The target was a sequence from the Homburgvirus protein annotated as retrovirus-related Pol polyprotein from transposon TNT 1-94, possibly a single domain of it. The binder was a nanobody.

Target sequence: MQENNLSLVVRKLHDDIEDLETRILGLTGIVEEDTIQELLELLAPVYEAEIFIRGYAAKDLDNHVK

Starting nanobody: EVQLVESGGGLVQPGGSLTLSCAASGFLVDNAITAWYRQAPGKKRELVAYIRSGGRTNYMDSVKGRFTISRDNAKNSVYLQMNSLRAEDTAVYYCAAVNSGEARLSWGQGTLVTVSS

The predicted pose of the binder on its target:
Amino acid sequence: MQENNLSLVVRKLHDDIEDLETRILGLTGIVEEDTIQELLELLAPVYEAEIFIRGYAAKDLDNHVK
Amino acid sequence: EVQLVESGGGLVQPGGSLTLSCAASGFLVDNAITAWYRQAPGKKRELVAYIRSGGRTNYMDSVKGRFTISRDNAKNSVYLQMNSLRAEDTAVYYCAAVNSGEARLSWGQGTLVTVSS
Repeated sequence: MQENNLSLVVRKLHDDIEDLETRILGLTGIVEEDTIQELLELLAPVYEAEIFIRGYAAKDLDNHVK
Repeated sequence: EVQLVESGGGLVQPGGSLTLSCAASGFLVDNAITAWYRQAPGKKRELVAYIRSGGRTNYMDSVKGRFTISRDNAKNSVYLQMNSLRAEDTAVYYCAAVNSGEARLSWGQGTLVTVSS
């Protein structure tokens, strides 16, 4: 699959989300487990945005073929 | 349904080696962050190592160079190779995962590792 600029941005967004997740996981032993779960759940809107952009990137890739 | 099943714990002498396994179902390990945690008696649970969806790994300082996290996507499993074991590595080890799309940390039942003479 040919990768375009929007697909690259989506991949970087996924990496950024995982960066946040790993930082939240790093709070183990510092905050309560319920707090870790609450922090992970606060990422739900960000994940929804990734899904939206990923769908848009897939459509853009189809149109971007020269 | 997400399930994580650890195995491979046991009794080992200082300086010994042990391999822990975590068999996953309900998600793909190459689309998740999978981690090993441990909890020693009377201590708080601590993150030992993780492997990200793209394969990048991270380790707590005290285990760097001694422990290796890896995964086998065909078996949907994650492993912790533990070498040069010390008494302070004695703990219940837990496999945990955060899969994309669930925004939730899921836990296995734990497997006991005892390092003693």

The site was mostly helical. On the target, Asp15, Glu18, Asp19 and Glu21 formed an acidic patch, followed by the uncharged Thr22 and Leu25 and a loop bearing Thr28. A second helical stretch presented Gln37, Leu40, Glu41, Ala44 and Tyr47. The nanobody met the acidic patch mainly with CDR1 and CDR2, laid framework residues near the loop, and spanned both stretches with CDR3.

All structures and binding outcomes here were computational estimates, and none was measured. Each step edited the best design so far, called the parent sequence. Numbering runs sequentially along each chain and follows no antibody scheme.

## Step 1: R104A and L105V

In CDR3, Arg104 grazed target Gln37, while Leu105 rested on target Leu25 and hydrogen-bonded to Gln37 through its backbone. Shortening both was predicted to diminish binding sharply. No reliable complex emerged; valine may have reached Leu25 poorly, but the two edits could not be separated.

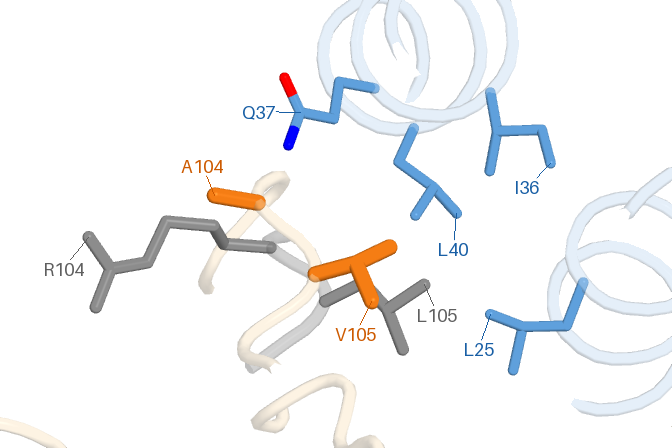
R104A and L105V, with old side chains in gray, new ones in orange, and target Leu25, Ile36, Gln37 and Leu40 in blue. Here and below, any dashes link polar atoms that lie close in one sampled model; the text counts only contacts that most of the models share.

## Step 2: S53Y

Ser53 in CDR2 hydrogen-bonded to target His14 and Glu18. Tyrosine here was predicted to be very harmful. The variant could not be placed with confidence, perhaps because the ring was too large for a spot where a small hydroxyl had fitted.

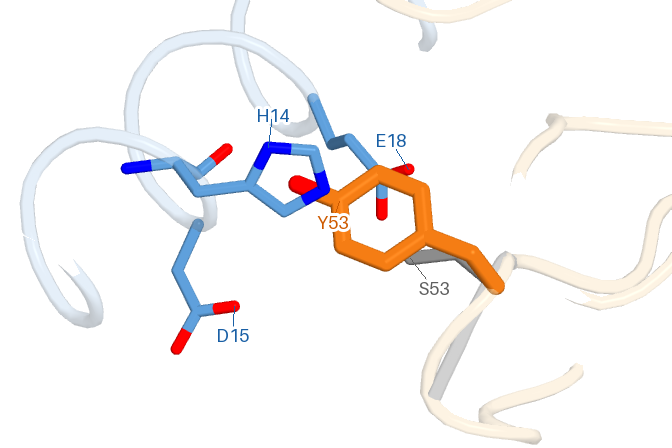
S53Y overlaid on the parent's pose, near target His14, Asp15 and Glu18.

## Step 3: L105Y

This edit put an aromatic ring where the binder's Leu105 lay against target Leu25. Predicted binding diminished greatly. With no dependable pose, the reason was only an inference: a rigid ring with a polar tip probably fitted this hydrophobic contact less well than leucine.

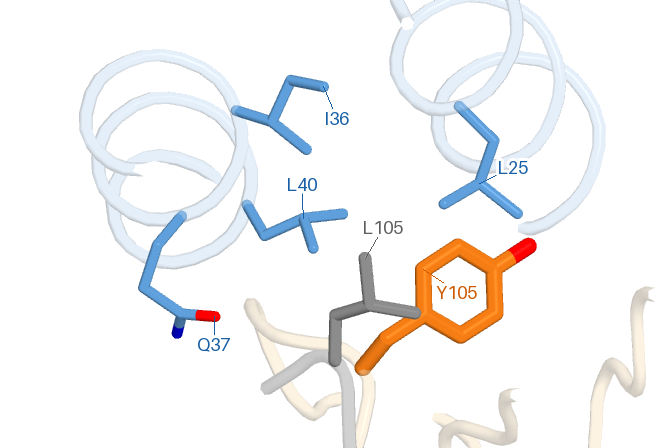
L105Y overlaid on the parent's pose, near target Leu25, Gln37 and Leu40.

## Step 4: V98T and G101N

Both edits fell in CDR3, where Val98 sat against target Glu21 and Leu25 and Gly101 brushed target Tyr47. The pair was predicted to be strongly harmful and left the pose unresolved. Threonine may have put a hydroxyl into a nonpolar contact, or the loop may have needed glycine's flexibility.

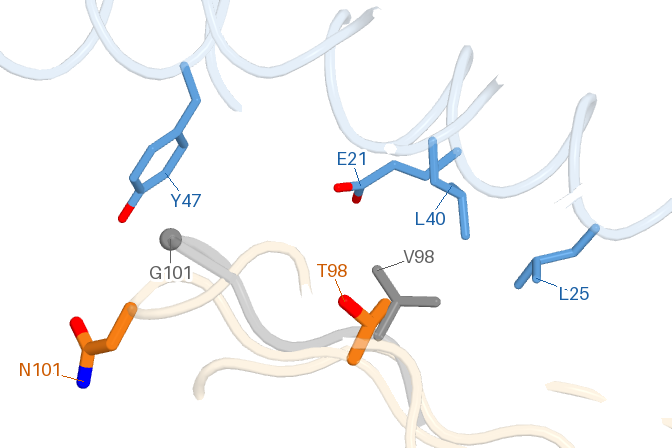
V98T and G101N overlaid on the parent's pose, with target Glu21, Leu25, Leu40 and Tyr47.

## Step 5: G101V and L105Y

Valine replaced Gly101, which skimmed target Tyr47, and tyrosine replaced Leu105 over target Leu25. Together they were predicted to diminish binding severely, and no trustworthy complex formed. L105Y had been costly alone, so this said little about valine at 101.

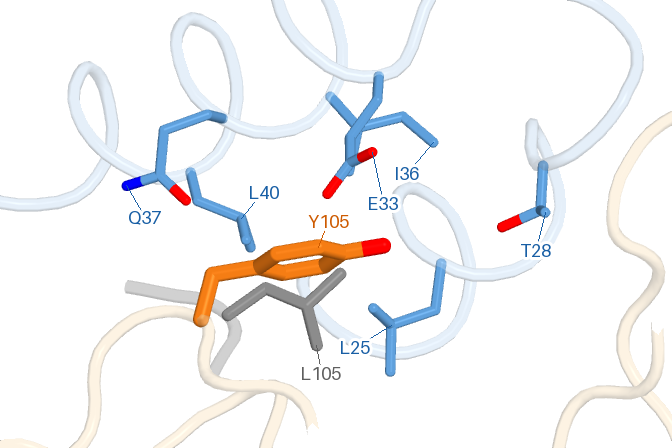
L105Y overlaid on the parent's pose, among target Leu25, Thr28, Gln37 and Leu40.

## Step 6: A103V

Ala103 in CDR3 leaned on target Glu41, and its backbone hydrogen-bonded to target Gln37. The change to valine was predicted to be very harmful. Its contacts could not be assigned, but where the backbone approached the helix so closely, there was probably little room for a branched side chain.

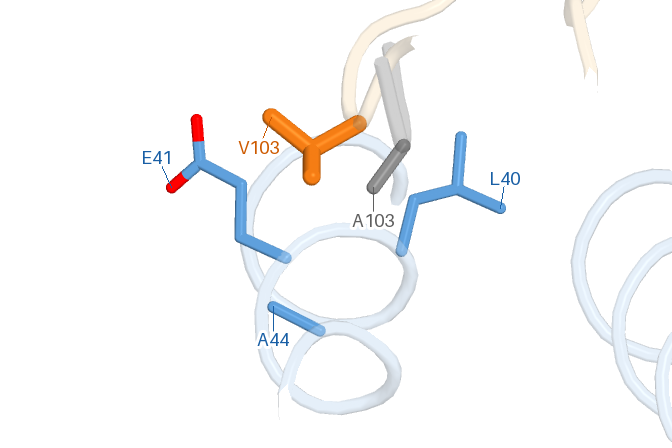
A103V overlaid on the parent's pose, beside target Leu40, Glu41 and Ala44.

## Step 7: N31D and I33V

In CDR1, Asn31 had no consistent target contact, while Ile33 lay across target Glu18, Glu21 and Thr22. The edits were predicted to boost binding, and both entered the parent sequence.

Asp31 only grazed target His14. Val33 kept Glu18 and Thr22 but no longer pressed on Glu21, and the binder's Ala103 gained packing against target Ala44. A smaller residue at 33 may have let the nanobody settle better, though neither edit was tested alone.

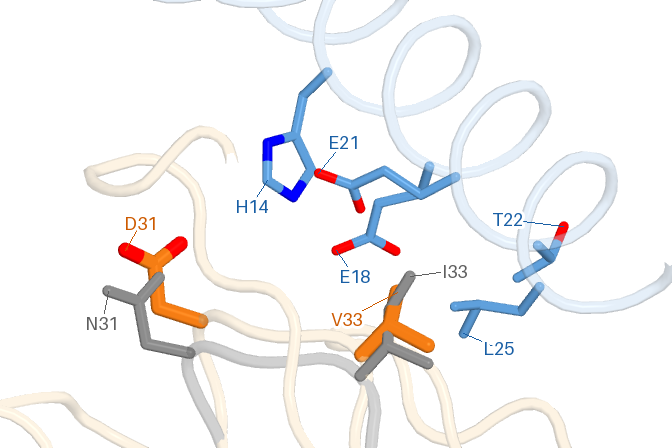
N31D and I33V with target His14, Glu18, Glu21 and Thr22.

## Step 8: S53R and R104F

Ser53 hydrogen-bonded to target His14 and Glu18, reaching the latter through its backbone too, and Arg104 lightly touched target Gln37 and Leu40. Replacing both was predicted to diminish binding greatly. No convincing pose remained. Arginine might seem suited to an acidic patch, but this result and S53Y both fitted a lack of space at 53. Phe104 could also have contributed.

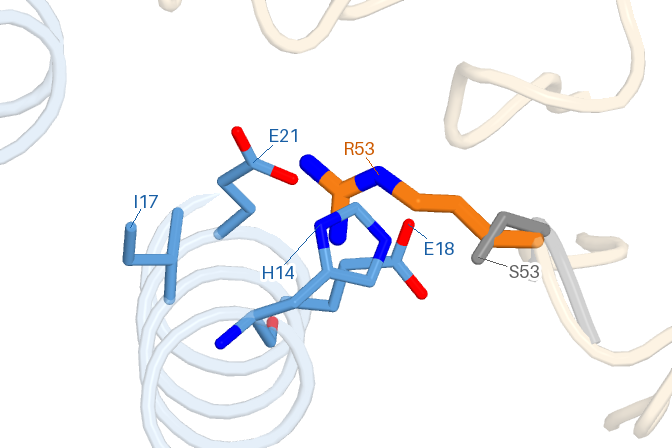
S53R overlaid on the parent's pose, near target His14, Ile17, Glu18 and Glu21.

## Step 9: E102L

Glu102 in CDR3 made only glancing contact with target Tyr47. Leucine was predicted to be helpful and was carried forward. It had no persistent target contact, so the contacts did not explain the gain. Removing a negative charge near an acidic target may have eased repulsion, or the loop's preferred shape may have shifted.

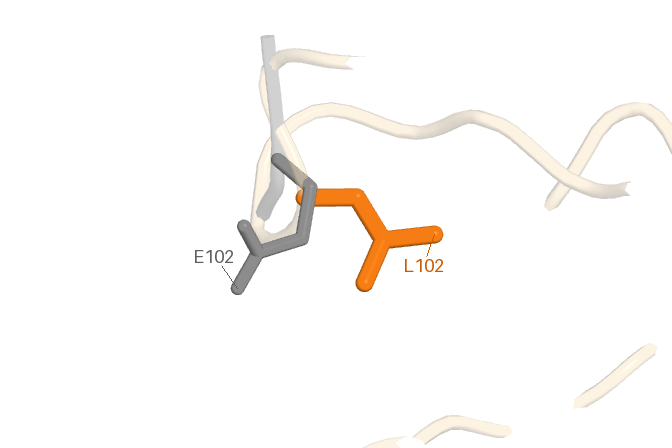
E102L, with no target residue close enough to be drawn.

## Step 10: R52Y and R104S

Arg52 in CDR2 formed salt bridges with target Glu18 and Asp19, hydrogen-bonded to the backbone of Asp15 and lay against Thr22. The binder's Arg104 skirted target Gln37, Leu40 and Glu41. The edits were predicted to be highly harmful, with no clear binding geometry. Losing Arg52's charge pairing was the likelier cause, although both edits removed a positive charge.

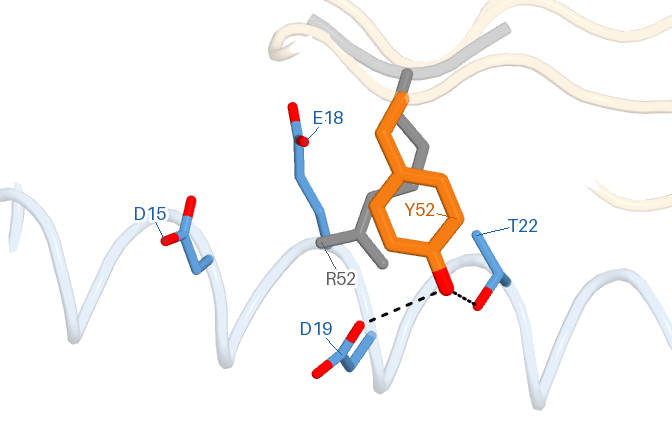
R52Y with target Asp15, Glu18, Asp19 and Thr22.

## Step 11: D31N and A32Y

In CDR1, Asp31 brushed the target's His14 and Arg54, and Ala32 just reached target Glu18. Restoring asparagine and adding tyrosine was predicted to boost binding, and this variant became the parent sequence.

The new residues stayed peripheral, with Asn31 grazing His14 and Glu18, and Tyr32 grazing Glu18. In CDR3, the backbone hydrogen bond to target Gln37 passed from Leu105 to Ala103, and packing against target Leu40 passed from Val98 to Leu105. This reseating, or the removal of another negative charge, may have accounted for the gain.

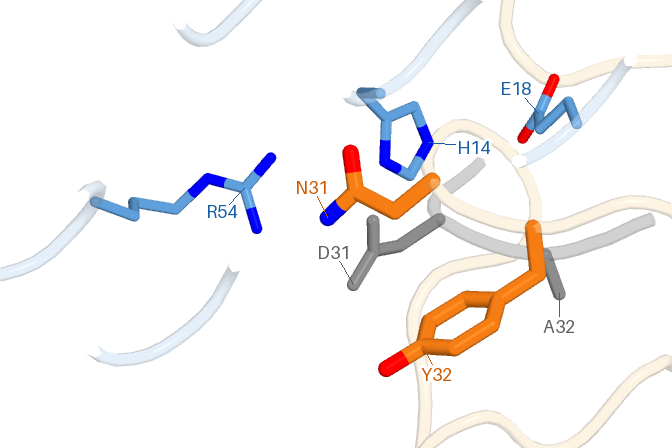
D31N and A32Y with target His14, Glu18 and Arg54.

## Step 12: R52H and L105Y

By now Arg52 paired with target Asp15 as well as Glu18 and Asp19, and Leu105 lay on target Leu25 and Leu40. Predicted binding diminished steeply with these edits, and the pose became uncertain. Histidine, shorter and mostly neutral, was unlikely to keep those salt bridges, but L105Y could have explained the loss alone.

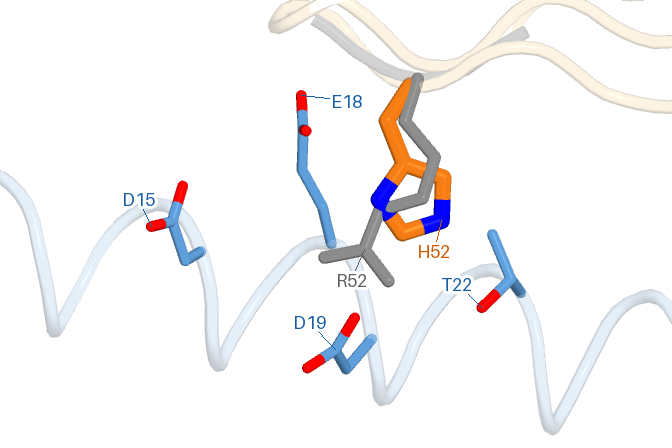
R52H beside target Asp15, Glu18, Asp19 and Thr22.

## Step 13: L105N

Asparagine replaced the binder's leucine against target Leu25 and Leu40. This was predicted to be very harmful, and no reliable pose was found. Since the two side chains are roughly similar in size, the result suggested that the position needed hydrophobic character as well as the appropriate shape.

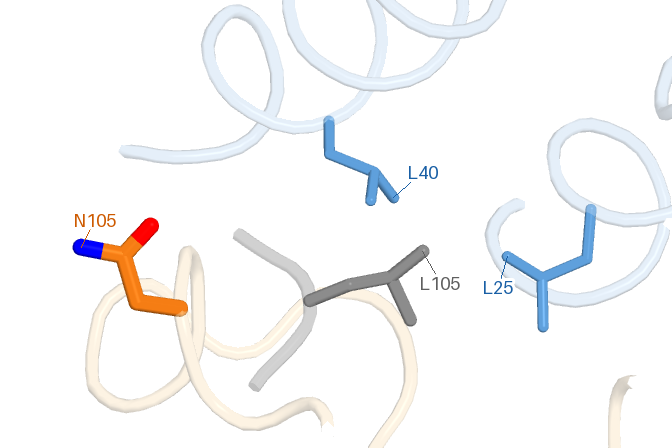
L105N overlaid on the parent's pose, with target Leu25 and Leu40.

## Step 14: Y50F and L105Q

Framework Tyr50 rested on target Thr22, and Leu105 on the two target leucines. The combination was predicted to diminish binding markedly and gave no interpretable contacts. Another amide at 105 was the natural suspect, leaving the value of Tyr50's hydroxyl unknown.

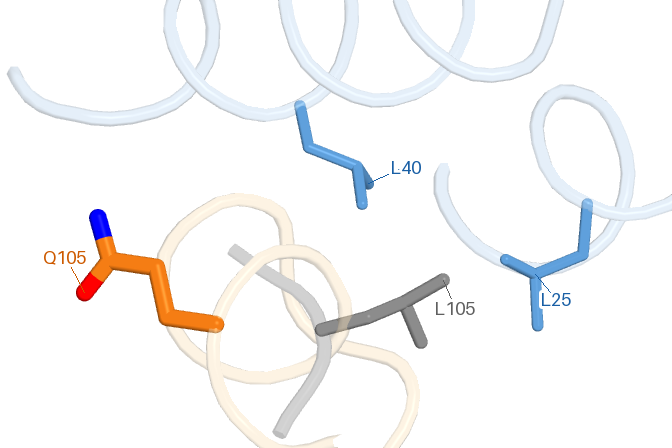
L105Q overlaid on the parent's pose, near target Leu25 and Leu40.

## Step 15: Y50S and R104L

These edits removed Tyr50's ring from target Thr22 and replaced Arg104 at the fringe of target Gln37 and Leu40. They were predicted to be strongly harmful. The nanobody had no well-defined placement, which could have reflected lost aromatic packing, lost positive charge or both.

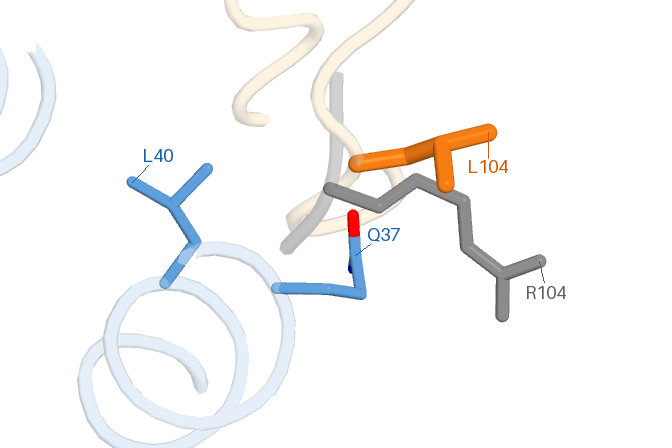
R104L with target Gln37 and Leu40.

## Step 16: N31D and V98L

Asn31 lightly touched target His14 and Glu18, while Val98 nestled against target Glu21 and Leu25. The edits were predicted to diminish binding greatly.

Asp31 kept the same faint contacts. Leu98 held Glu21 but traded Leu25 for target Leu40, and the binder's Ala103 lost its backbone-to-backbone hydrogen bond with target Glu41. The longer side chain may have displaced CDR3, and the added negative charge may have compounded the loss.

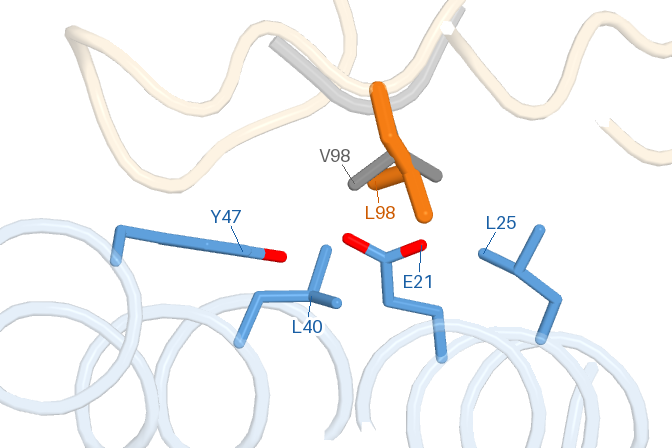
V98L among target Glu21, Leu25, Leu40 and Tyr47.

## Step 17: R52Y and R104L

Arg52 bridged target Asp15, Glu18 and Asp19, whereas Arg104 only skimmed target Gln37 and Leu40. Exchanging them for tyrosine and leucine was predicted to be very harmful, and no credible pose resulted. As in step 10, lost salt bridges were a plausible cause that the paired edits could not isolate.

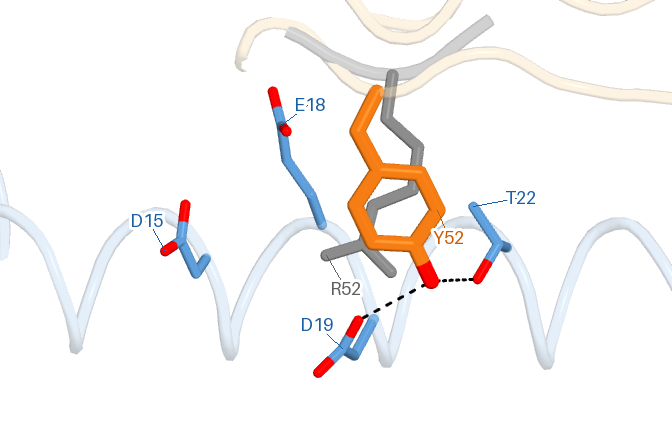
R52Y near target Asp15, Glu18, Asp19 and Thr22.

## The best design and what the target favored

The best design was the variant from step 11, which differed from the start by A32Y, I33V and E102L. It ranked far above the start in predicted binding, with moderate confidence in its modelled interface.

Final nanobody: EVQLVESGGGLVQPGGSLTLSCAASGFLVDNYVTAWYRQAPGKKRELVAYIRSGGRTNYMDSVKGRFTISRDNAKNSVYLQMNSLRAEDTAVYYCAAVNSGLARLSWGQGTLVTVSS

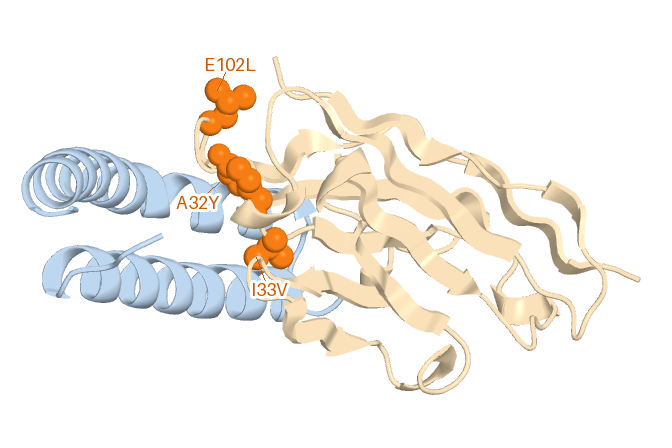
The whole final complex, with the target in pale blue, the binder in pale orange and side chains that differ from the start as orange spheres.

At the target's acidic patch, the predictions favored a binder with a long, positive Arg52 for salt bridges and a small Ser53 to hydrogen-bond with Glu18. The binder's Val33 and Tyr50 covered target Thr22, and its framework Tyr37 and Leu47 covered target Thr28. In CDR3, they favored compact Val98 against target Glu21 and Leu25, aliphatic Leu105 against Leu25 and Leu40, and a small Ala103 whose backbone could bond to Gln37 and Glu41.

The clearest things to avoid, each shown by a single edit, were bulk at binder position 53, branching at 103, and tyrosine or asparagine at 105. Replacing Tyr50, Arg52, Val98, Gly101 or Arg104 was also disfavored, though only in paired edits. The predictions favored keeping the central side chains intact while adjusting CDR1 and exchanging the peripheral acid at 102 for leucine.